Engineer: Which surface of the target does the binder cover?

Analyst: One face of S-adenosylmethionine decarboxylase proenzyme, a bacterial protein from Pseudomonadota, where the end of a helix lies beside two strands and the loops that join them. The helix offers polar and charged side chains plus some greasy ones, and the strands offer exposed backbone. The enzyme family supplies a building block for polyamine synthesis.

Engineer: And the two starting sequences?

Analyst: Both are given here, and residues are numbered sequentially along each chain, not by an antibody scheme.
Target sequence: MMQGAYSPGTHVILDFWDAVGLADFSFIASAMRDAARACSATVLDIRLHQFGGEGGVTGVALLAESHISIHTWPEMGYAALDVFMCGACDAQKAIEPLTHAFKPARHNITILTRGDV
Starting nanobody sequence: QVQLQESGGGLVMTGGSLRLSCAVSGRTDLLVAYAWFRQAPGKEREFVSGMSTLGDTTYSADSVKDRFTISRDKTKNTVYLQMNSLKPEDTAVYYCAAQDYTGNYYRGDFSNMDYWGQGTQVTVSS

The predicted pose of the binder on its target:
Amino acid sequence: MMQGAYSPGTHVILDFWDAVGLADFSFIASAMRDAARACSATVLDIRLHQFGGEGGVTGVALLAESHISIHTWPEMGYAALDVFMCGACDAQKAIEPLTHAFKPARHNITILTRGDV
Amino acid sequence: QVQLQESGGGLVMTGGSLRLSCAVSGRTDLLVAYAWFRQAPGKEREFVSGMSTLGDTTYSADSVKDRFTISRDKTKNTVYLQMNSLKPEDTAVYYCAAQDYTGNYYRGDFSNMDYWGQGTQVTVSS
């Protein structure tokens, strides 16, 4: 049982430029659920906050396997996301659905191993 | 990790058509773009046509834009190049290439391909 607890976590860092849907609260929540589903992760809760009318959105999807977070700047077309999952899950499977949902013209994606001891 | 294998090359008459195939294996869920390049003897390798996995938009070099079409069958993990109205100038080794999602990606930019096939010869005769 302890073998699973020592698997390194995978942390995917995503920067999206010229992306769409960044002020659409329900769209963002749906995209986060779809990304979690693609990773076979279990969503425990999604908490988002929108800054004034058409403002940016910040928030987190709490997962049994860890989390997905987002912060958007609709006025700049920029979104910062991260997907962190413990080693049994494949956080990289979130890349395709998130990228397809937000349709950035440019992205940077970094994958990190966490907890490598 | 990702492997690309081209097929379908050969000898064809001017004005003819040919369809190249590129079988893609490995972690295909991590690929953001596919492209075809070609290299004629004594010339530098040049971009022919490309597409991203993010939509339906395709891109082609001016010299082939009316004649060559890139496409993808996701269920077969295969990328195609349909070549019509072939000319002797199209004679080259054609390479399939793919780009990983990681790092920087710009829509329409195929200058940073991560994976390459071995190539398939296309010869267009008079």

Engineer: How does the starting design hold on?

Analyst: Mostly through CDR3. Binder residues G103, Y105 and R107 pair backbone to backbone with target I109, H107 and A105, like an added strand. Binder Y101 lies over the helix and strands, touching I95, E96, T99, H107 and I109. CDR1 adds a salt bridge from R27 to target D90 and contact between L30 and Q92. In CDR2, L54 rests on T99 and H100. Structures and binding changes alike come from a prediction model; nothing here was measured in a lab.

Engineer: Take L30I/T53W first, one substitution in CDR1 and one in CDR2. What happens?

Analyst: Predicted affinity falls sharply with L30I/T53W, so the starting design remains the working design. Before the change, L30 touches target Q92 and the backbone of T53 hydrogen-bonds to H100. Afterwards the model finds no placement it trusts, so there are no new contacts to read. Tryptophan is far larger than threonine, and crowding near H100 is a plausible cause, but the pair can't be separated.

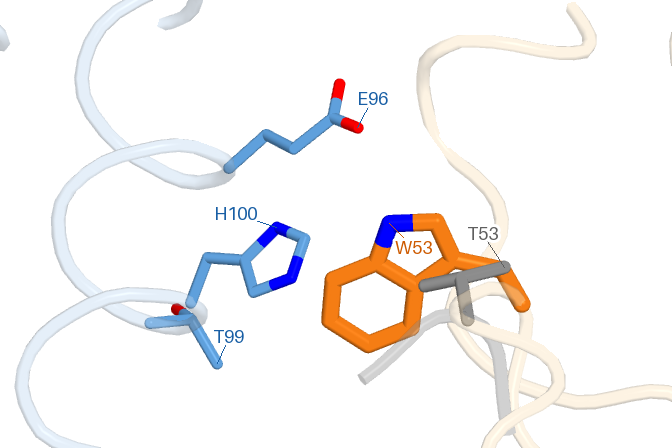
T53W in close-up, with the old side chain gray, the new one orange and target residues E96, T99 and H100 blue. The close-ups each come from a single predicted structure, whose polar contacts are dashed; the text counts only contacts that most of the models share.

Engineer: Next is D29T/L54F, again in CDR1 and CDR2.

Analyst: D29T/L54F is predicted to diminish binding, and it is not kept. D29 makes only slight contact with target K93 and E96, and T29 has no lasting contact at all. F54 still sits against T99 and H100, as L54 does. Contacts this similar don't explain the drop, or say which substitution is responsible.

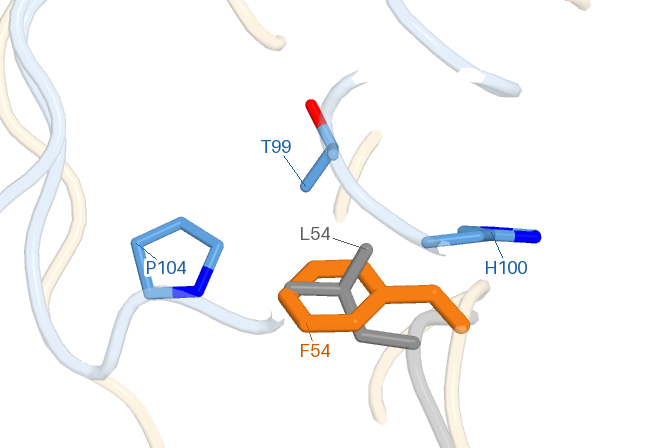
L54F in close-up, with target residues T99, H100 and P104.

Engineer: What about L54V/Y106R, which pairs CDR2 with CDR3?

Analyst: Predicted affinity rises with L54V/Y106R, and this becomes the working design. The shorter V54 leaves T99 and H100 and rests on target K103 instead. R106 still lies along the target's own R106, as Y106 does, although two positive charges now sit close together. That should cost something, so the contacts don't account for the gain, and neither substitution can claim it alone.

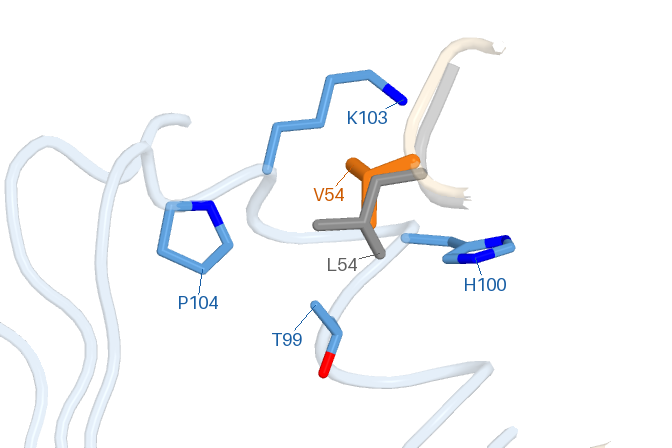
L54V in close-up, with target residues T99, H100, K103 and P104.

Engineer: Now V54L/G103I: leucine returns in CDR2, and a CDR3 glycine becomes isoleucine.

Analyst: There is a steep drop in predicted affinity for V54L/G103I, and the working design stands. G103 pairs through its backbone with target I109, while V54 touches K103. With both replaced, neither residue has a reliable position. L54 was tolerated in the starting design, so the likelier trouble is a branched side chain where glycine has none, though this trial doesn't isolate it.

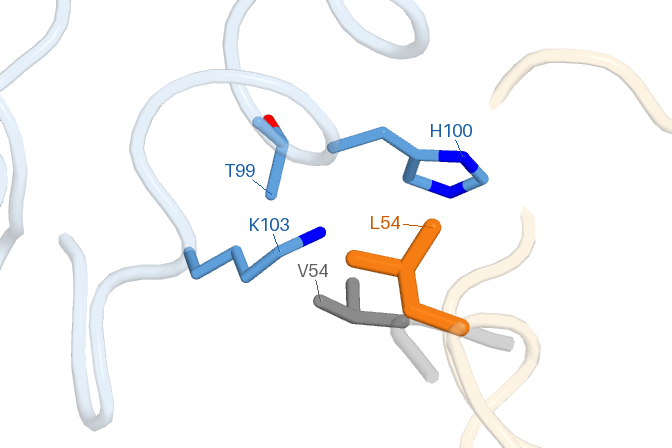
V54L laid onto the earlier design's pose, with target residues T99, H100 and K103.

Engineer: Then L30Q/Y105E, a polar residue in CDR1 and an acidic one in CDR3?

Analyst: L30Q/Y105E is predicted to weaken binding severely, so it is dropped. Y105 pairs with target H107 through its backbone and also lies against that residue, while L30 covers Q92. No dependable pose survives the double change. A charged glutamate is poorly suited to a spot held by side-chain packing, which may be the reason, but Q30 could contribute.

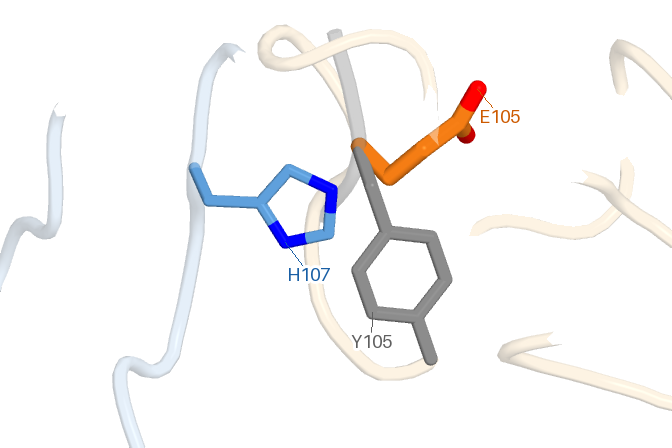
Y105E laid onto the earlier design's pose, with target residue H107.

Engineer: Y105L changes the same CDR3 position alone. How does it do?

Analyst: Predicted affinity increases with Y105L, which joins the working design. Being a single substitution, it earns the credit itself. L105 keeps both the backbone pairing and the packing on target H107, and the backbone of N104 gains a hydrogen bond to N108. Some contacts go: T53 to H100, Y101 to H107 and T102 to I111. The likely benefit is a compact, greasy side chain against H107, without tyrosine's hydroxyl.

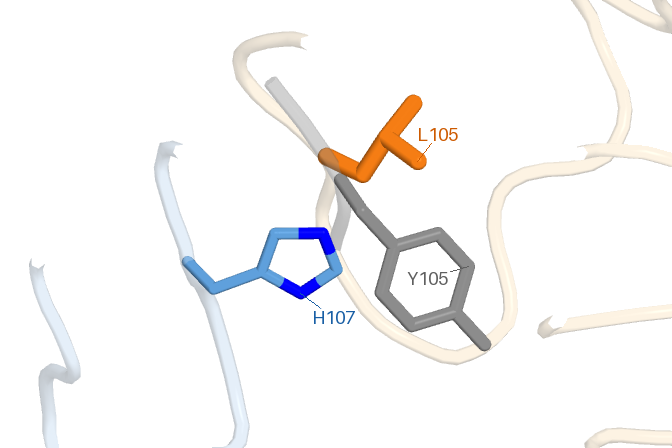
Y105L in close-up, with target residue H107.

Engineer: Y101W/G103S alters two more CDR3 positions. What is the result?

Analyst: Y101W/G103S is predicted to cut binding heavily, and it is not carried forward. In the working design, Y101 covers I95, E96, T99 and I109, hydrogen-bonds to H100, and uses its backbone to reach H107. G103 pairs with I109. The model can't place either replacement with confidence. Both are bulkier than what they replace, so crowding is a reasonable guess, with the blame shared.

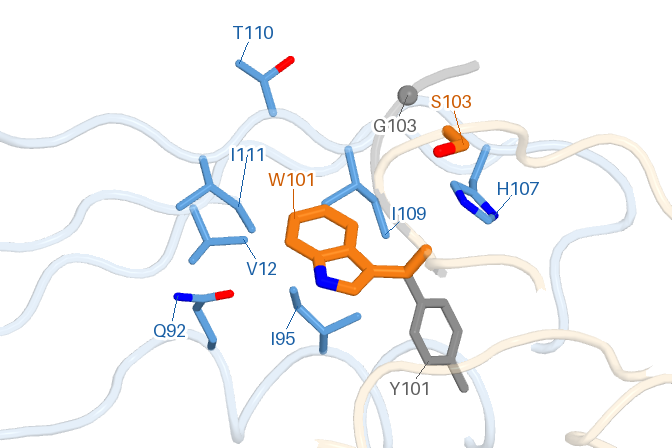
Y101W/G103S laid onto the earlier design's pose, with target residues V12, Q92, I95, H107, I109, T110 and I111.

Engineer: And D29N/L105D, in CDR1 and CDR3?

Analyst: Predicted affinity plunges with D29N/L105D, leaving the working design as it was. D29 has only a marginal contact with target K93 and E96, whereas L105 both pairs with and packs against H107. Neither new residue gets a credible position. An acidic group replacing a greasy one at 105 is the plainest suspect, as with Y105E, but N29 is also present.

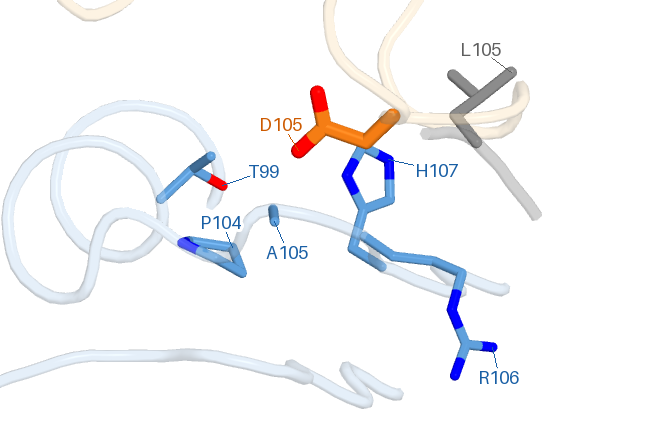
L105D laid onto the earlier design's pose, with target residues T99, P104, A105, R106 and H107.

Engineer: Y101W/G103L brings tryptophan back with a different partner. Does that matter?

Analyst: Not in the predictions: Y101W/G103L also brings a large fall in predicted affinity, and it is discarded. The contacts at stake are the same, with Y101 spread over the helix and strands and G103 paired to target I109. Again the model commits to no pose. Added bulk at both positions fits the result, but W101 and L103 can't be told apart.

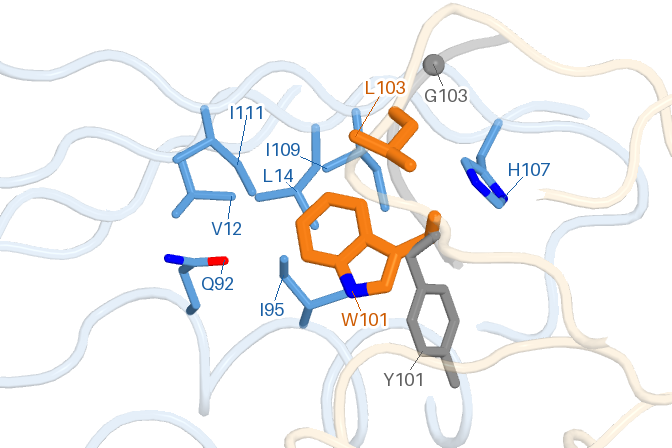
Y101W/G103L laid onto the earlier design's pose, with target residues V12, L14, Q92, I95, H107, I109 and I111.

Engineer: What of L30F/V54P, back in CDR1 and CDR2?

Analyst: L30F/V54P is predicted to diminish binding greatly, so the working design is unchanged. F30 keeps its contact with target Q92, while P54 moves from K103 to T99 and H100. N104 gains a hydrogen bond to R106, but Y101 loses its packing on T99 and its hydrogen bond to H100. Those losses point the right way, yet look too small to explain so large a fall.

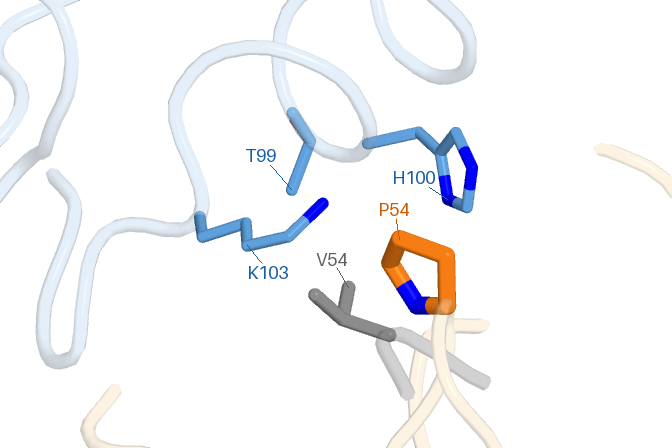
V54P in close-up, with target residues T99, H100 and K103.

Engineer: V32G/R107Y touches the end of CDR1 and the far side of the CDR3 contact. The outcome?

Analyst: Predicted affinity drops dramatically with V32G/R107Y, and it goes no further. V32 only grazes target H107, but R107 pairs with A105 through its backbone and packs on it too. Neither G32 nor Y107 is placed with any certainty. Tyrosine lacks arginine's positive charge and long flexible chain, a possible cause that this pair can't prove.

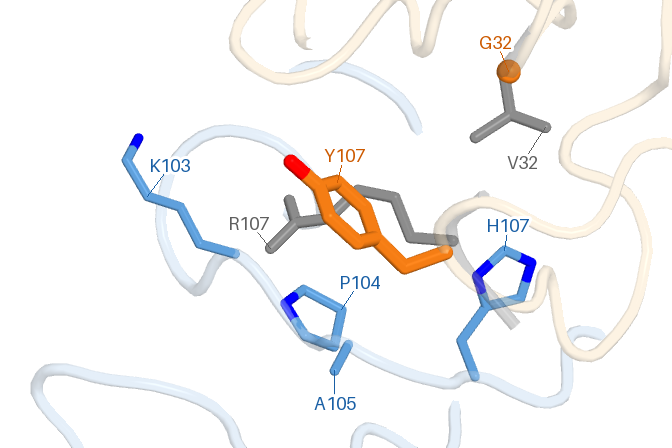
V32G/R107Y laid onto the earlier design's pose, with target residues K103, P104, A105 and H107.

Engineer: R107P changes that CDR3 position by itself. What then?

Analyst: R107P alone is predicted to reduce binding drastically, so R107 stays. Here the fault lies with one substitution. R107 pairs backbone to backbone with target A105, and the model offers no convincing pose for P107. Proline has no backbone N–H to give to a hydrogen bond and its ring restricts the chain, so it probably disrupts this strand-like pairing.

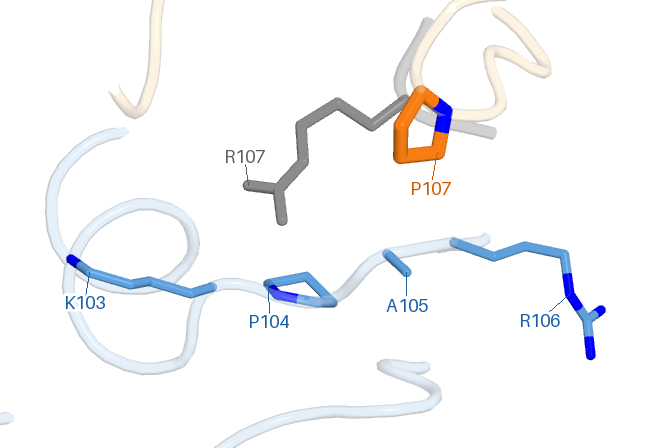
R107P laid onto the earlier design's pose, with target residues K103, P104, A105 and R106.

Engineer: How about L30R/L105I, charge in CDR1 and a reshaped greasy residue in CDR3?

Analyst: Predicted affinity is essentially unchanged with L30R/L105I, and the working design is retained. R30 has only a faint contact with target Q92. I105 keeps both the pairing and the packing on H107, as expected for a greasy side chain of the same size as leucine. Y101 gains a hydrogen bond to Q92 but loses the one to H100, along with packing on E96 and T99.

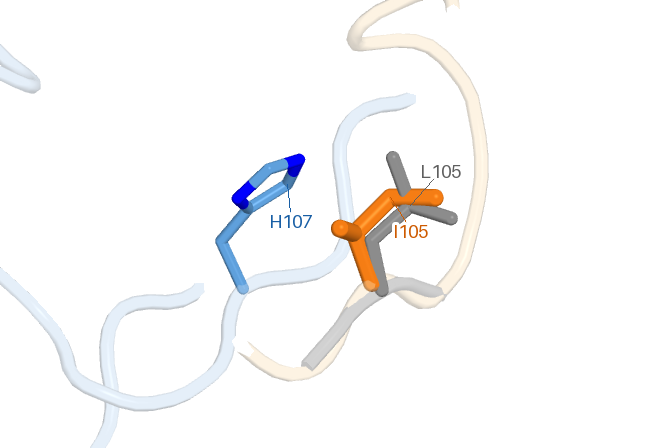
L105I in close-up, with target residue H107.

Engineer: Now V32A/Y101V, which trims one residue in CDR1 and one in CDR3.

Analyst: V32A/Y101V is predicted to boost binding, and it becomes the working design. V101 keeps only its packing on target I95 and its backbone hydrogen bond to H107, and A32 has no steady contact. N104 also stops packing on N108. Elsewhere, the T53 backbone again bonds to H100, T102 packs on I111, and the R107 side chain bonds to the backbone of P104. Less bulk at 101 may let these neighbors settle, though A32 could share the credit.

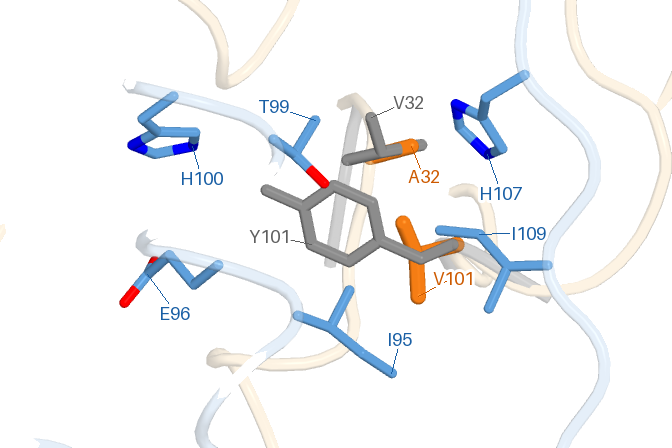
V32A/Y101V in close-up, with target residues I95, E96, T99, H100, H107 and I109.

Engineer: And L105N/R106Y, at adjacent CDR3 positions?

Analyst: Predicted affinity decreases with L105N/R106Y, so it is set aside. N105 keeps the pairing and packing on target H107 and even adds a hydrogen bond to it, Y106 still lies on R106, and V54 gains contact with H100. The contact list therefore looks no poorer. Asparagine's polarity at a spot that favors greasy side chains may matter, but the return of Y106 is tangled up with it.

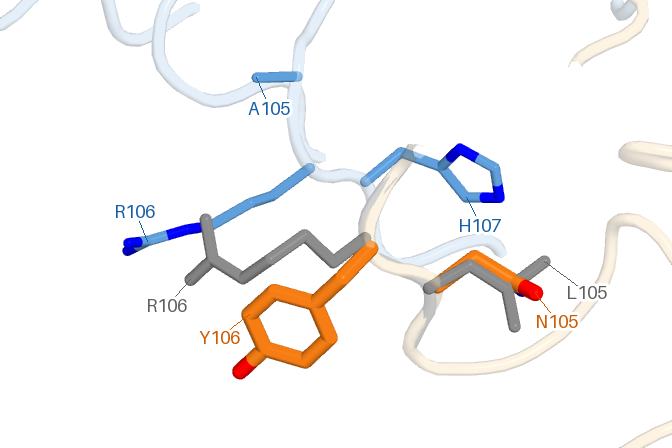
L105N/R106Y in close-up, with target residues A105, R106 and H107.

Engineer: Which design stands at the end, and how does it compare with the start?

Analyst: The one carrying V32A, L54V, Y101V, Y105L and Y106R. Its predicted affinity is far higher than the starting design's, and its predicted interface is a confident one. Whether it binds in reality is unknown.
Final nanobody sequence: QVQLQESGGGLVMTGGSLRLSCAVSGRTDLLAAYAWFRQAPGKEREFVSGMSTVGDTTYSADSVKDRFTISRDKTKNTVYLQMNSLKPEDTAVYYCAAQDVTGNLRRGDFSNMDYWGQGTQVTVSS

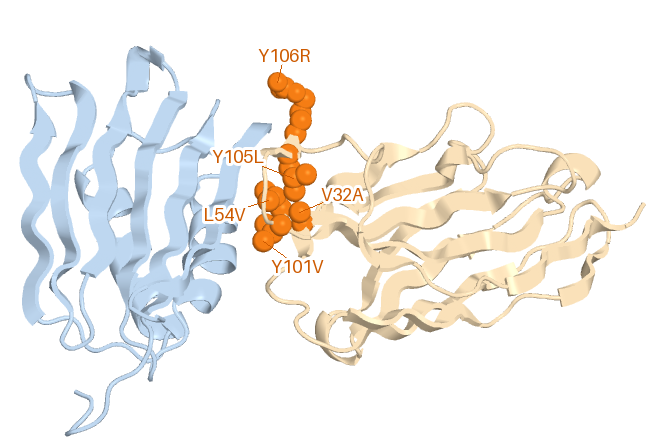
The whole final complex, with the target pale blue, the binder pale orange, and the side chains that differ from the start as orange spheres.

Engineer: So what does this target want from a binder?

Analyst: The predictions favor a CDR3 that pairs along the target's strand, with G103, L105 and R107 facing I109, H107 and A105. Position 105 wants a greasy, uncharged side chain: leucine alone helps and isoleucine holds level in a pair, while acidic residues and asparagine appear only in designs that fall. Keep arginine at 107, where proline fails by itself and tyrosine fails alongside G32. Glycine at 103 looks worth keeping, since serine, leucine and isoleucine all accompany large losses, though never alone.

Engineer: And the positions around that core?

Analyst: At 101, valine over I95 is favored and tryptophan is best avoided, with the caution that each was tried in company. Valine at 54 and arginine at 106 arrived together, so their separate worth is open; proline at 54 came with a heavy loss, again in a pair. L30 over Q92 was never bettered, although arginine there was tolerated. The final design also keeps R27 bridged to D90 and K74, in the framework, bridged to E96, so opposite charges at those edges are sensible to preserve. The broader lesson is that more contacts don't guarantee a better prediction: V101 touches less than Y101, yet it belongs to the strongest predicted design.